Side-chain substitutions in a minibinder against a CENP-V/GFA domain-containing protein

The target was a CENP-V/GFA domain-containing protein from Pseudomonadota.

Target sequence: MAMQPYKGSCHCGAIQFSFEAEPFIHGIRCNCSFCAKRGTMMHLVPGAKFDIKAQEGSLGQYQWGAKTAKHYFCRNCGVTTFSEASKWPGQYIVNLGCVDGVDTFALETKVFDGKNLL

Starting binder sequence: GRHHAHLSEAEKEARFEELRKELIRRLKRGEPISERLAAEAIELAFDLGAAWLIMGIMAHDLPPEQAEVLSKVYIEYLEARQ

Here is the predicted structure of the unmutated complex.
């Protein structure tokens, strides 16, 4: 599958982002305590061309556990947008509900058993 | 993947289960993840349509050393298949 450009945003538009990825054939939902409370369908994407444009003060951050991942959300509208999976080499986890042209109600859902794995 | 072209689908699935279980065991014990273990697991995962399992693991708050190895090998695999 060839890489293609994607764009995404929070609901209010204060946070916008773009990246390149192969077309999505499924989305991942995790049952760990953090992911269950967010309720998002997520997907890992390469960080090499991941670009973030956020209005000043709009990009909220949360970390927990080992504090390796950084989870971002919009301080204005509350929407979970993406996370940095690792600082080296950079990988991002995107909320597919924020990605233009992705229909999370049509994608096959894969359930990752994070509650029992880690 | 090419390293497993001689295996049946069932044999590939069995090998992937072995690798996935070993990967999880090392993660839970805080043991190092070798590049070789990561590379074989990732290759078979993509071959079997199971890459989402690797993505799920990588999306978690792993200790930095383990996250680094998995991310490095995963990116290298993606670049090689382009």
């Amino acid at each position: 599958m060839a890489m293609q450009p994607y764009k995404g945003s929070c609901h209010c538009g204060a946070i916008q982002f773009s990246f390149e990825a192969e077309p999505f054939i499924h989305g991942i939902r995790c049952n760990c305590s953090f992911c269950a409370k967010r309720g998002t369908m997520m997907h890992l994407v390469p960080g090499a061309k991941f670009d973030i444009k956020a209005q000043e003060g709009s990009l909220g951050q949360y970390q927990w556990g080992a504090k390796t991942a950084k989870h971002y959300f919009c301080r204005n509208c509350g929407v979970t947008t993406f996370s940095e999976a690792s600082k080296w080499p950079g990988q991002y986890i995107v909320n597919l509900g924020c990605v233009d042209g992705v229909d999370t109600f049509a994608l096959e859902t894969k359930v990752f058993d994070g509650k029992n794995l880690l | 993947g090419r390293h497993h072209a001689h295996l049946s689908e069932a044999e590939k699935e069995a090998r992937f289960e072995e690798l996935r279980k070993e990967l999880i065991r090392r993660l839970k014990r805080g043991e190092p993840i070798s590049e070789r273990l990561a590379a074989e697991a990732i290759e078979l995962a993509f071959d079997l349509g199971a890459a989402w399992l690797i993505m799920g693991i990588m999306a978690h708050d792993l200790p930095p050393e383990q996250a680094e190895v998995l991310s490095k090998v995963y990116i290298e695999y993606l670049e090689a298949r382009q």

All structures and outcomes described here were predicted computationally, and none was checked by experiment.

1. Introduced into the starting binder, which served as the initial reference, phenylalanine in place of Tyr74 produced a loss in predicted binding. The tyrosine, in helix 4, had rested against target Leu44 and Gln91, whereas phenylalanine only grazed them, and binder Met55 also lost its contact with target Ile28. The rings differ only by a hydroxyl, which may have helped seat the side chain beside the polar glutamine in this setting. The candidate was set aside.

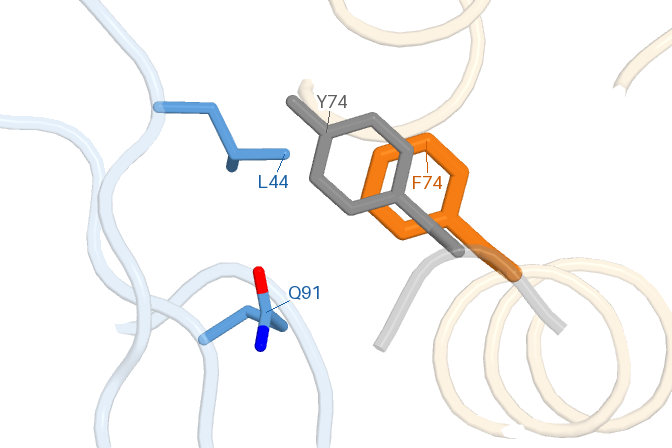
Phenylalanine in place of binder Tyr74 near target Leu44 and Gln91, with the old side chain gray, the new one orange and target residues blue. Throughout, dashed lines are the polar contacts of just the one model drawn; a bond that most other predictions lack is treated as absent in the text.

2. Once arginine replaced both Glu68 and Lys72, aspartate replaced Ser71 and glutamine replaced Arg81, all in binder helix 4, the modelled interaction weakened. Positions 68 and 72 lost touch with target Trp88, and the salt bridge from position 81 to target Glu22 disappeared. Whereas Ser71 had lain against target Pro89, Asp71 hydrogen-bonded to target Ser86 and met Gly90, and binder His60 reached target Cys32. The losses may have outweighed these gains, but no single substitution could be blamed. The reference stayed unchanged.

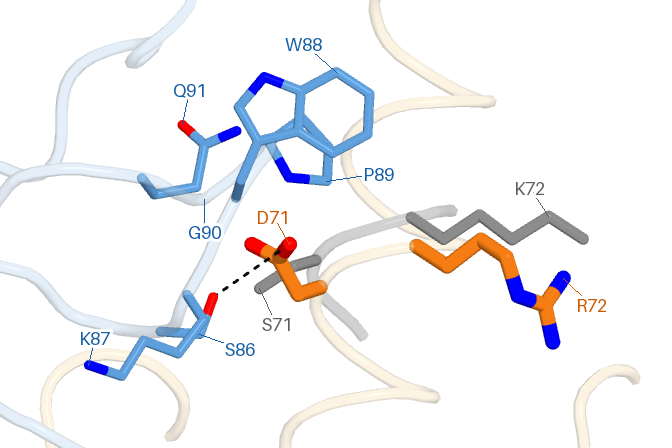
Aspartate in place of binder Ser71 and arginine in place of Lys72, with target residues Ser86 to Gln91.

3. The candidate with methionine in place of Ala59 and phenylalanine in place of Tyr74 was predicted to have enhanced affinity. In helix 3, alanine had reached only target Ile93, while methionine also reached Ile28 and Met42. Phe74 again made only marginal contact with target Leu44 and Gln91. Elsewhere, binder Asp61 gained contact with target Trp64 and Gly65, and binder Lys28 lost a hydrogen bond to the backbone of target Asn116. Because Phe74 alone had been unfavorable, the gain probably came from the long, flexible methionine filling a hydrophobic space that alanine left open. Both substitutions passed into the new reference.

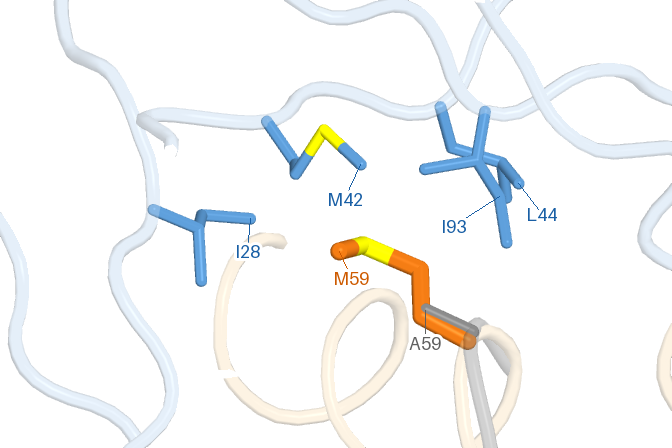
Methionine in place of binder Ala59, with target Ile28, Met42, Leu44 and Ile93.

4. With methionine in place of Arg20, leucine in place of both Ile57 and Pro63, and aspartate in place of Ser71, the design was predicted to become a tighter binder. Ser71 had hydrogen-bonded to target Gln91; Asp71 bonded to the backbone of both Gly90 and Gln91, a natural role for a carboxylate facing backbone amides. The other sites changed little: Met20 made no lasting contact, Leu57 still lay against target Phe112, and Leu63 still skimmed target Ala66 and Thr68. Binder Phe74 settled against target Gln91, although some contacts lapsed, including that of binder Trp52 with target His26. Asp71 offered the most visible explanation, but it was not isolated and had also appeared in the unfavorable candidate 2. All four substitutions were carried forward as the reference.

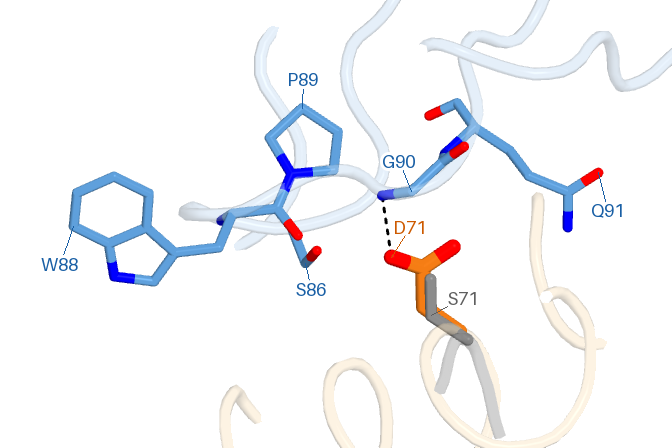
Aspartate in place of binder Ser71, with target Ser86, Trp88, Pro89, Gly90 and Gln91.

5. Isoleucine in place of Asp61, together with asparagine in place of Gln82, worsened computed binding. From the loop after helix 3, Asp61 had touched target Trp64 and Ala66 and hydrogen-bonded to the target backbone from Ala66 to Ala69. Isoleucine, whose side chain cannot accept hydrogen bonds, retained only a faint contact with target Thr68. Binder residue 82 was peripheral before and after, so the lost bonds were the likelier cause. Neither substitution was kept.

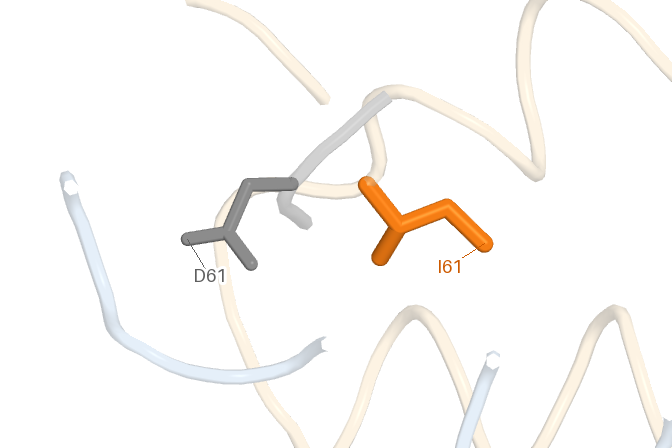
Isoleucine in place of binder Asp61, with the old binder laid onto the new pose.

6. For the binder carrying glycine in place of Asp61 and serine in place of Gln82, predicted association was strongly disfavored relative to the reference. Glycine merely brushed target Ala66 and Thr68, Ser82 lost the slight contact with target Met3, and binder Asp71 lost its bond to the backbone of target Gln91. Like isoleucine, glycine removed the carboxylate's hydrogen bonds, and it may also have loosened the binder loop, although the differing residues at position 82 clouded that comparison. The reference was retained.

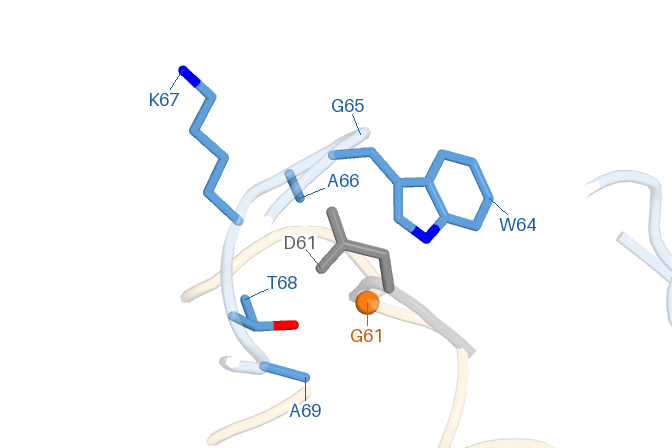
Glycine in place of binder Asp61, with target residues Trp64 to Ala69.

7. Introduced into the reference, aspartate in place of Met59 and serine in place of His60 produced a large loss in predicted binding. Met59 had nestled among target Ile28, Met42, His43, Leu44 and Ile93. The binder now adopted another pose, in which Asp59 hydrogen-bonded to the target loop from Ala66 to Thr68, and residue 60 traded a glancing contact with target Gly114 for similar ones with Trp64, Leu117 and Leu118. The cost of burying a charge in a largely hydrophobic patch plausibly drove the rearrangement. The candidate was discarded despite its new hydrogen bonds.

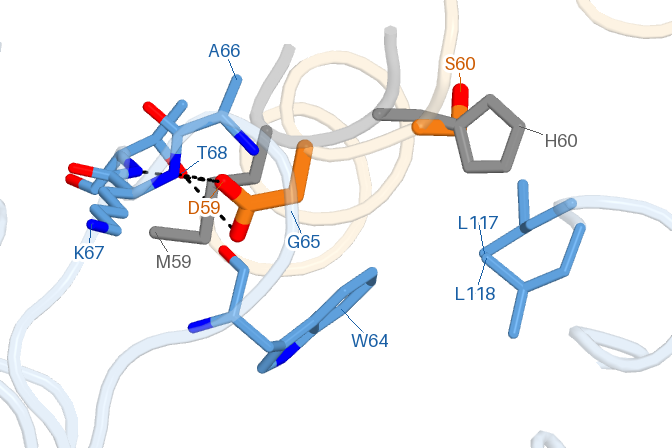
Aspartate in place of binder Met59 and serine in place of His60, with the old binder laid onto the new pose beside target Trp64 to Thr68, Leu117 and Leu118.

8. Once leucine was introduced in place of Ile24, the modelled interaction persisted at about the same strength. This helix 1 residue kept its contact with target Leu117 and added one with Leu118. The two isomers apparently served this nonpolar surface equally well, and the added contact brought no clear benefit. The reference kept Ile24.

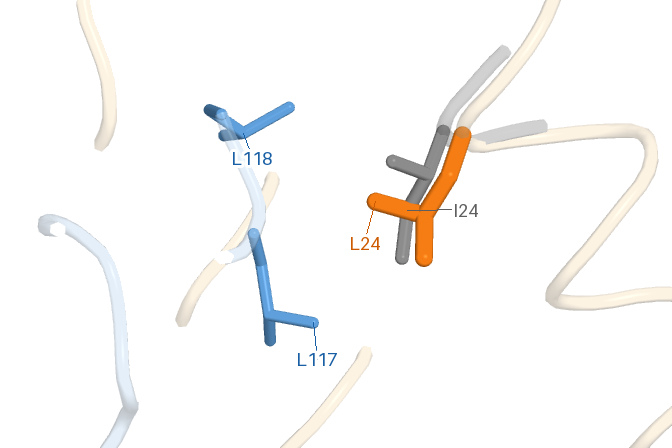
Leucine in place of binder Ile24, with target Leu117 and Leu118.

9. The candidate with histidine in place of Arg81 was predicted roughly to preserve affinity. In the reference, this arginine at the end of helix 4 only grazed target Met1 and lacked the salt bridge to target Glu22 seen in the starting design. Histidine made no persistent contact, but there was apparently little to lose. The substitution was not adopted.

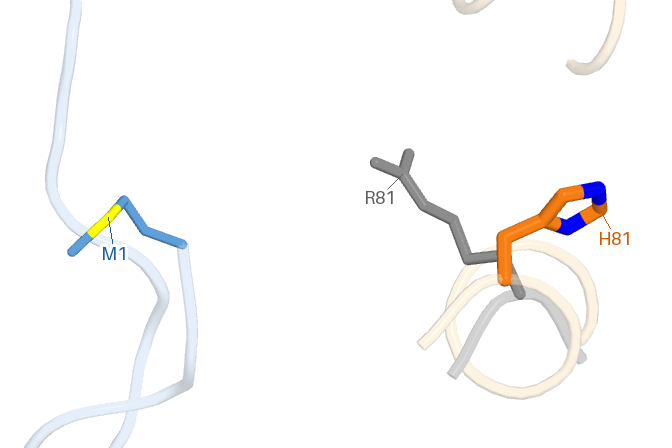
Histidine in place of binder Arg81, with target Met1.

10. Once aspartate was introduced in place of Pro64, the design was predicted to become a weaker binder. At the start of helix 4, proline had lightly touched target Thr68, and aspartate was similarly marginal beside Ala66 and Thr68. Nearby, however, binder Asp61 exchanged its side-chain bonds to the backbone of target Ala66 and Lys67 for a bond to Trp64 and a backbone-to-backbone bond with Ala66. Binder His60 gained a bond to target Gly114, while binder Met59 lost target His43. Removing a rigid proline, or adding a negative charge near Asp61, may have disturbed the binder loop. Pro64 was retained.

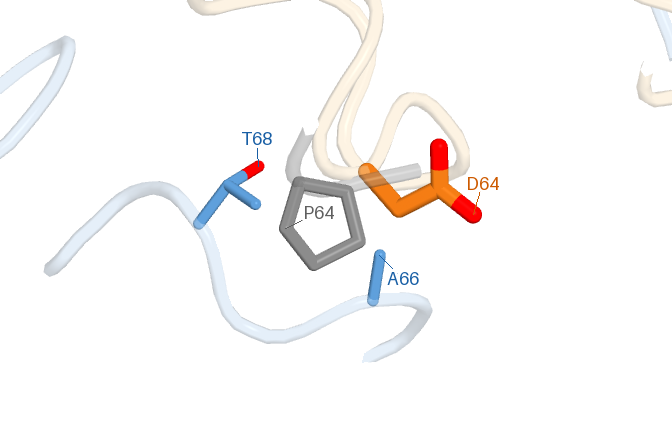
Aspartate in place of binder Pro64, with the old binder laid onto the new pose beside target Ala66 and Thr68.

11. Glutamate in place of Leu57 greatly worsened computed binding. The leucine, in helix 3, had lain against target Phe112; the glutamate, in a different binding pose, only skirted target Trp64, Thr68 and His71. Both isoleucine and leucine had maintained the contact with the aromatic ring, which suggested that this site needed a nonpolar partner and could not readily accommodate a carboxylate. The reference stood.

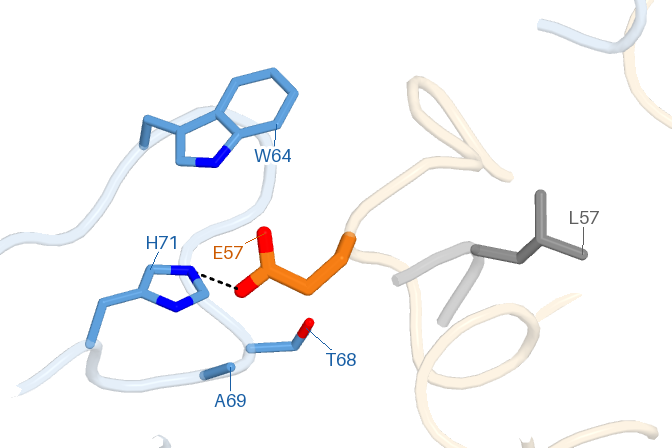
Glutamate in place of binder Leu57, with the old binder laid onto the new pose beside target Trp64, Thr68, Ala69 and His71.

12. For the binder carrying glutamate in place of Gly56, methionine in place of Phe74, valine in place of Ile75 and serine in place of Leu78, predicted association was strongly disfavored relative to the reference. The binder could not be placed reliably on the target, so its new contacts were unknown. Previously, Gly56 in helix 3 had sat at the edge of target Phe112, while the three helix 4 residues lay against or near target Gln91. Glutamate might have forced bulk and charge into a tight hydrophobic space, but its effect could not be separated from the others. None was kept.

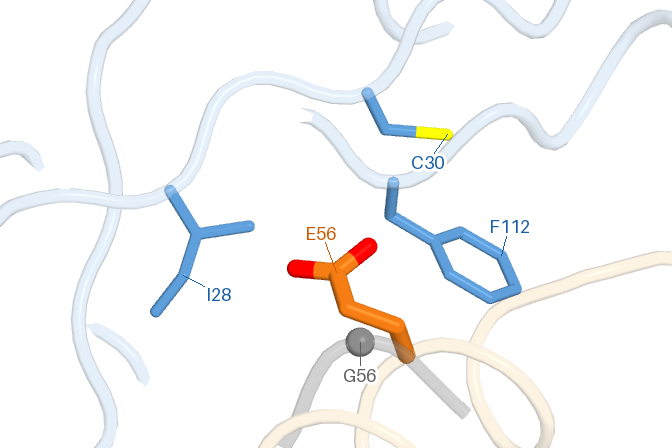
Glutamate in place of binder Gly56, with target Ile28, Cys30 and Phe112.

13. The candidate with tryptophan in place of Met55 was predicted to have much lower affinity. From helix 3, methionine had contacted target Ile28, His43 and Leu44; tryptophan kept Ile28 and Leu44 but exchanged His43 for Ile93. Farther away, binder Ile24 and Lys28 lost target Leu117 and Leu118, respectively, and binder Met59 lost target His43. The bulky, rigid indole seemed to preserve local contact at the expense of the wider fit. Met55 remained in the reference.

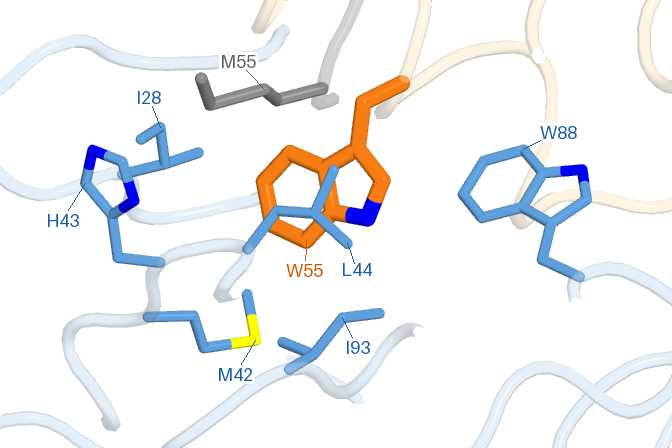
Tryptophan in place of binder Met55, with target Ile28, Met42, His43, Leu44, Trp88 and Ile93.

14. Once threonine was introduced in place of Met58, the design was predicted to become a far weaker binder. Both side chains contacted target Leu44 from helix 3, while binder Phe74 lost target Gln91 and binder Glu68 gained target Trp88. These modest changes did not explain so large an effect. The short, β-branched threonine may have covered the leucine less fully or suited the helix less well. The candidate was dropped.

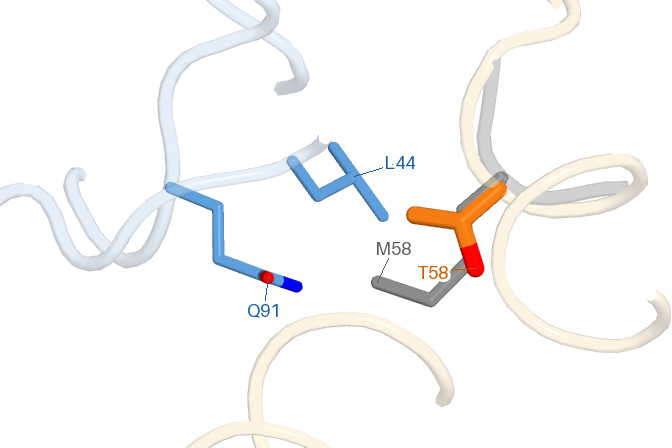
Threonine in place of binder Met58, with target Leu44 and Gln91.

15. Aspartate in place of Ile24, tyrosine in place of both Trp52 and Ala67, and serine in place of Asp61 together greatly worsened computed binding. No trustworthy arrangement of the complex emerged. In the reference, Ile24 had met target Leu117, Trp52 had spanned target Ile28, Lys110, Val111 and Phe112, and Asp61 had held the target backbone from Ala66 to Ala69. Binder Ala67 had only skimmed target Thr68, Ala85 and Ser86. With several contact sites altered at once, the loss could not be assigned to any one, and the reference was unchanged.

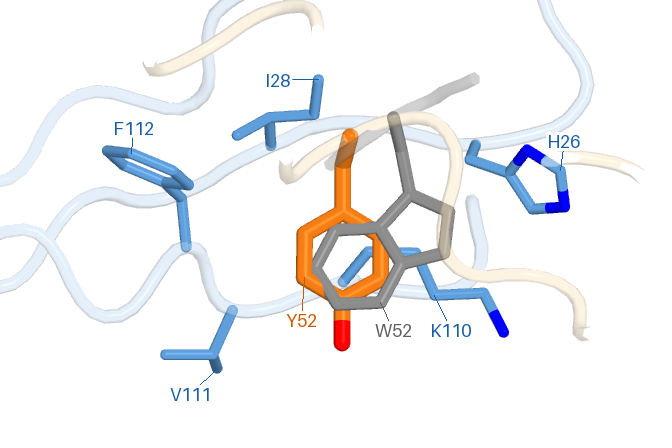
Tyrosine in place of binder Trp52, with target His26, Ile28, Lys110, Val111 and Phe112.

16. For the binder carrying alanine in place of Ile75, predicted association was favored over the reference. The isoleucine, in helix 4, had leaned on target Gln91, whereas alanine met target Gly90, and binder Asp71 gained contact with target Pro89. A smaller side chain may have let the helix settle more closely against this target loop, and alanine's strong helical preference could also have contributed. This candidate became the reference.

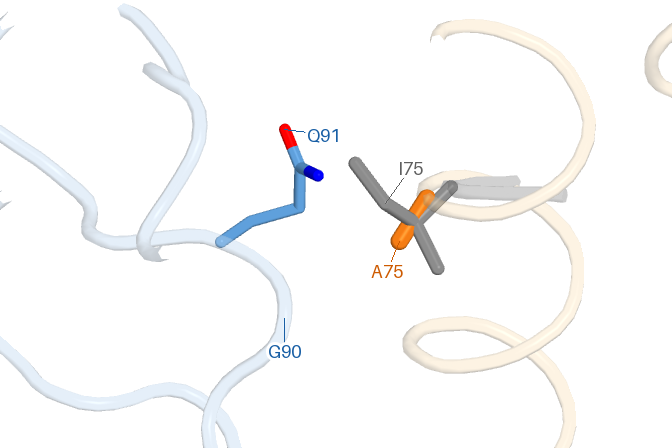
Alanine in place of binder Ile75, with target Gly90 and Gln91.

Candidate 16 was the best design overall, with a confidently modelled interface and far better predicted binding than the starting binder. It carried the substituted residues Met20, Leu57, Met59, Leu63, Asp71, Phe74 and Ala75.

Final binder sequence: GRHHAHLSEAEKEARFEELMKELIRRLKRGEPISERLAAEAIELAFDLGAAWLIMGLMMHDLLPEQAEVLDKVFAEYLEARQ

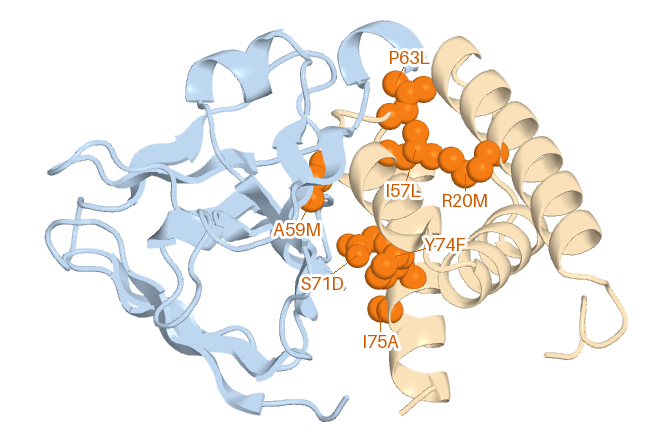
The whole final complex, with the target pale blue, the binder pale orange and the side chains that differ from the start as orange spheres.

Taken together, the predictions favored a hydrophobic face on binder helix 3. Flexible methionines at positions 55, 58 and 59 covered the target patch around Ile28, Leu44 and Ile93, while Trp52 and an aliphatic residue at 57 met target Phe112, although Trp52 was never varied alone. In helix 1, either isoleucine or leucine at position 24 suited target Leu117. Beside this core, the favored designs offered carboxylates to exposed target backbone: Asp61 to Ala66 through Ala69, with binder Pro64 retained nearby, and Asp71 to Gly90 and Gln91. Support for both aspartates came only from combined substitutions.

On helix 4, the predictions preferred a small residue at position 75. An aromatic residue at 74 met target Gln91, with tyrosine ahead of phenylalanine in the only direct comparison, and position 81 tolerated histidine even though the Arg81 salt bridge to target Glu22 returned in the final complex. They argued against acidic residues at binder positions 57, 59 and 64, a bulky ring at 55, threonine at 58 and removal of the carboxylate at 61.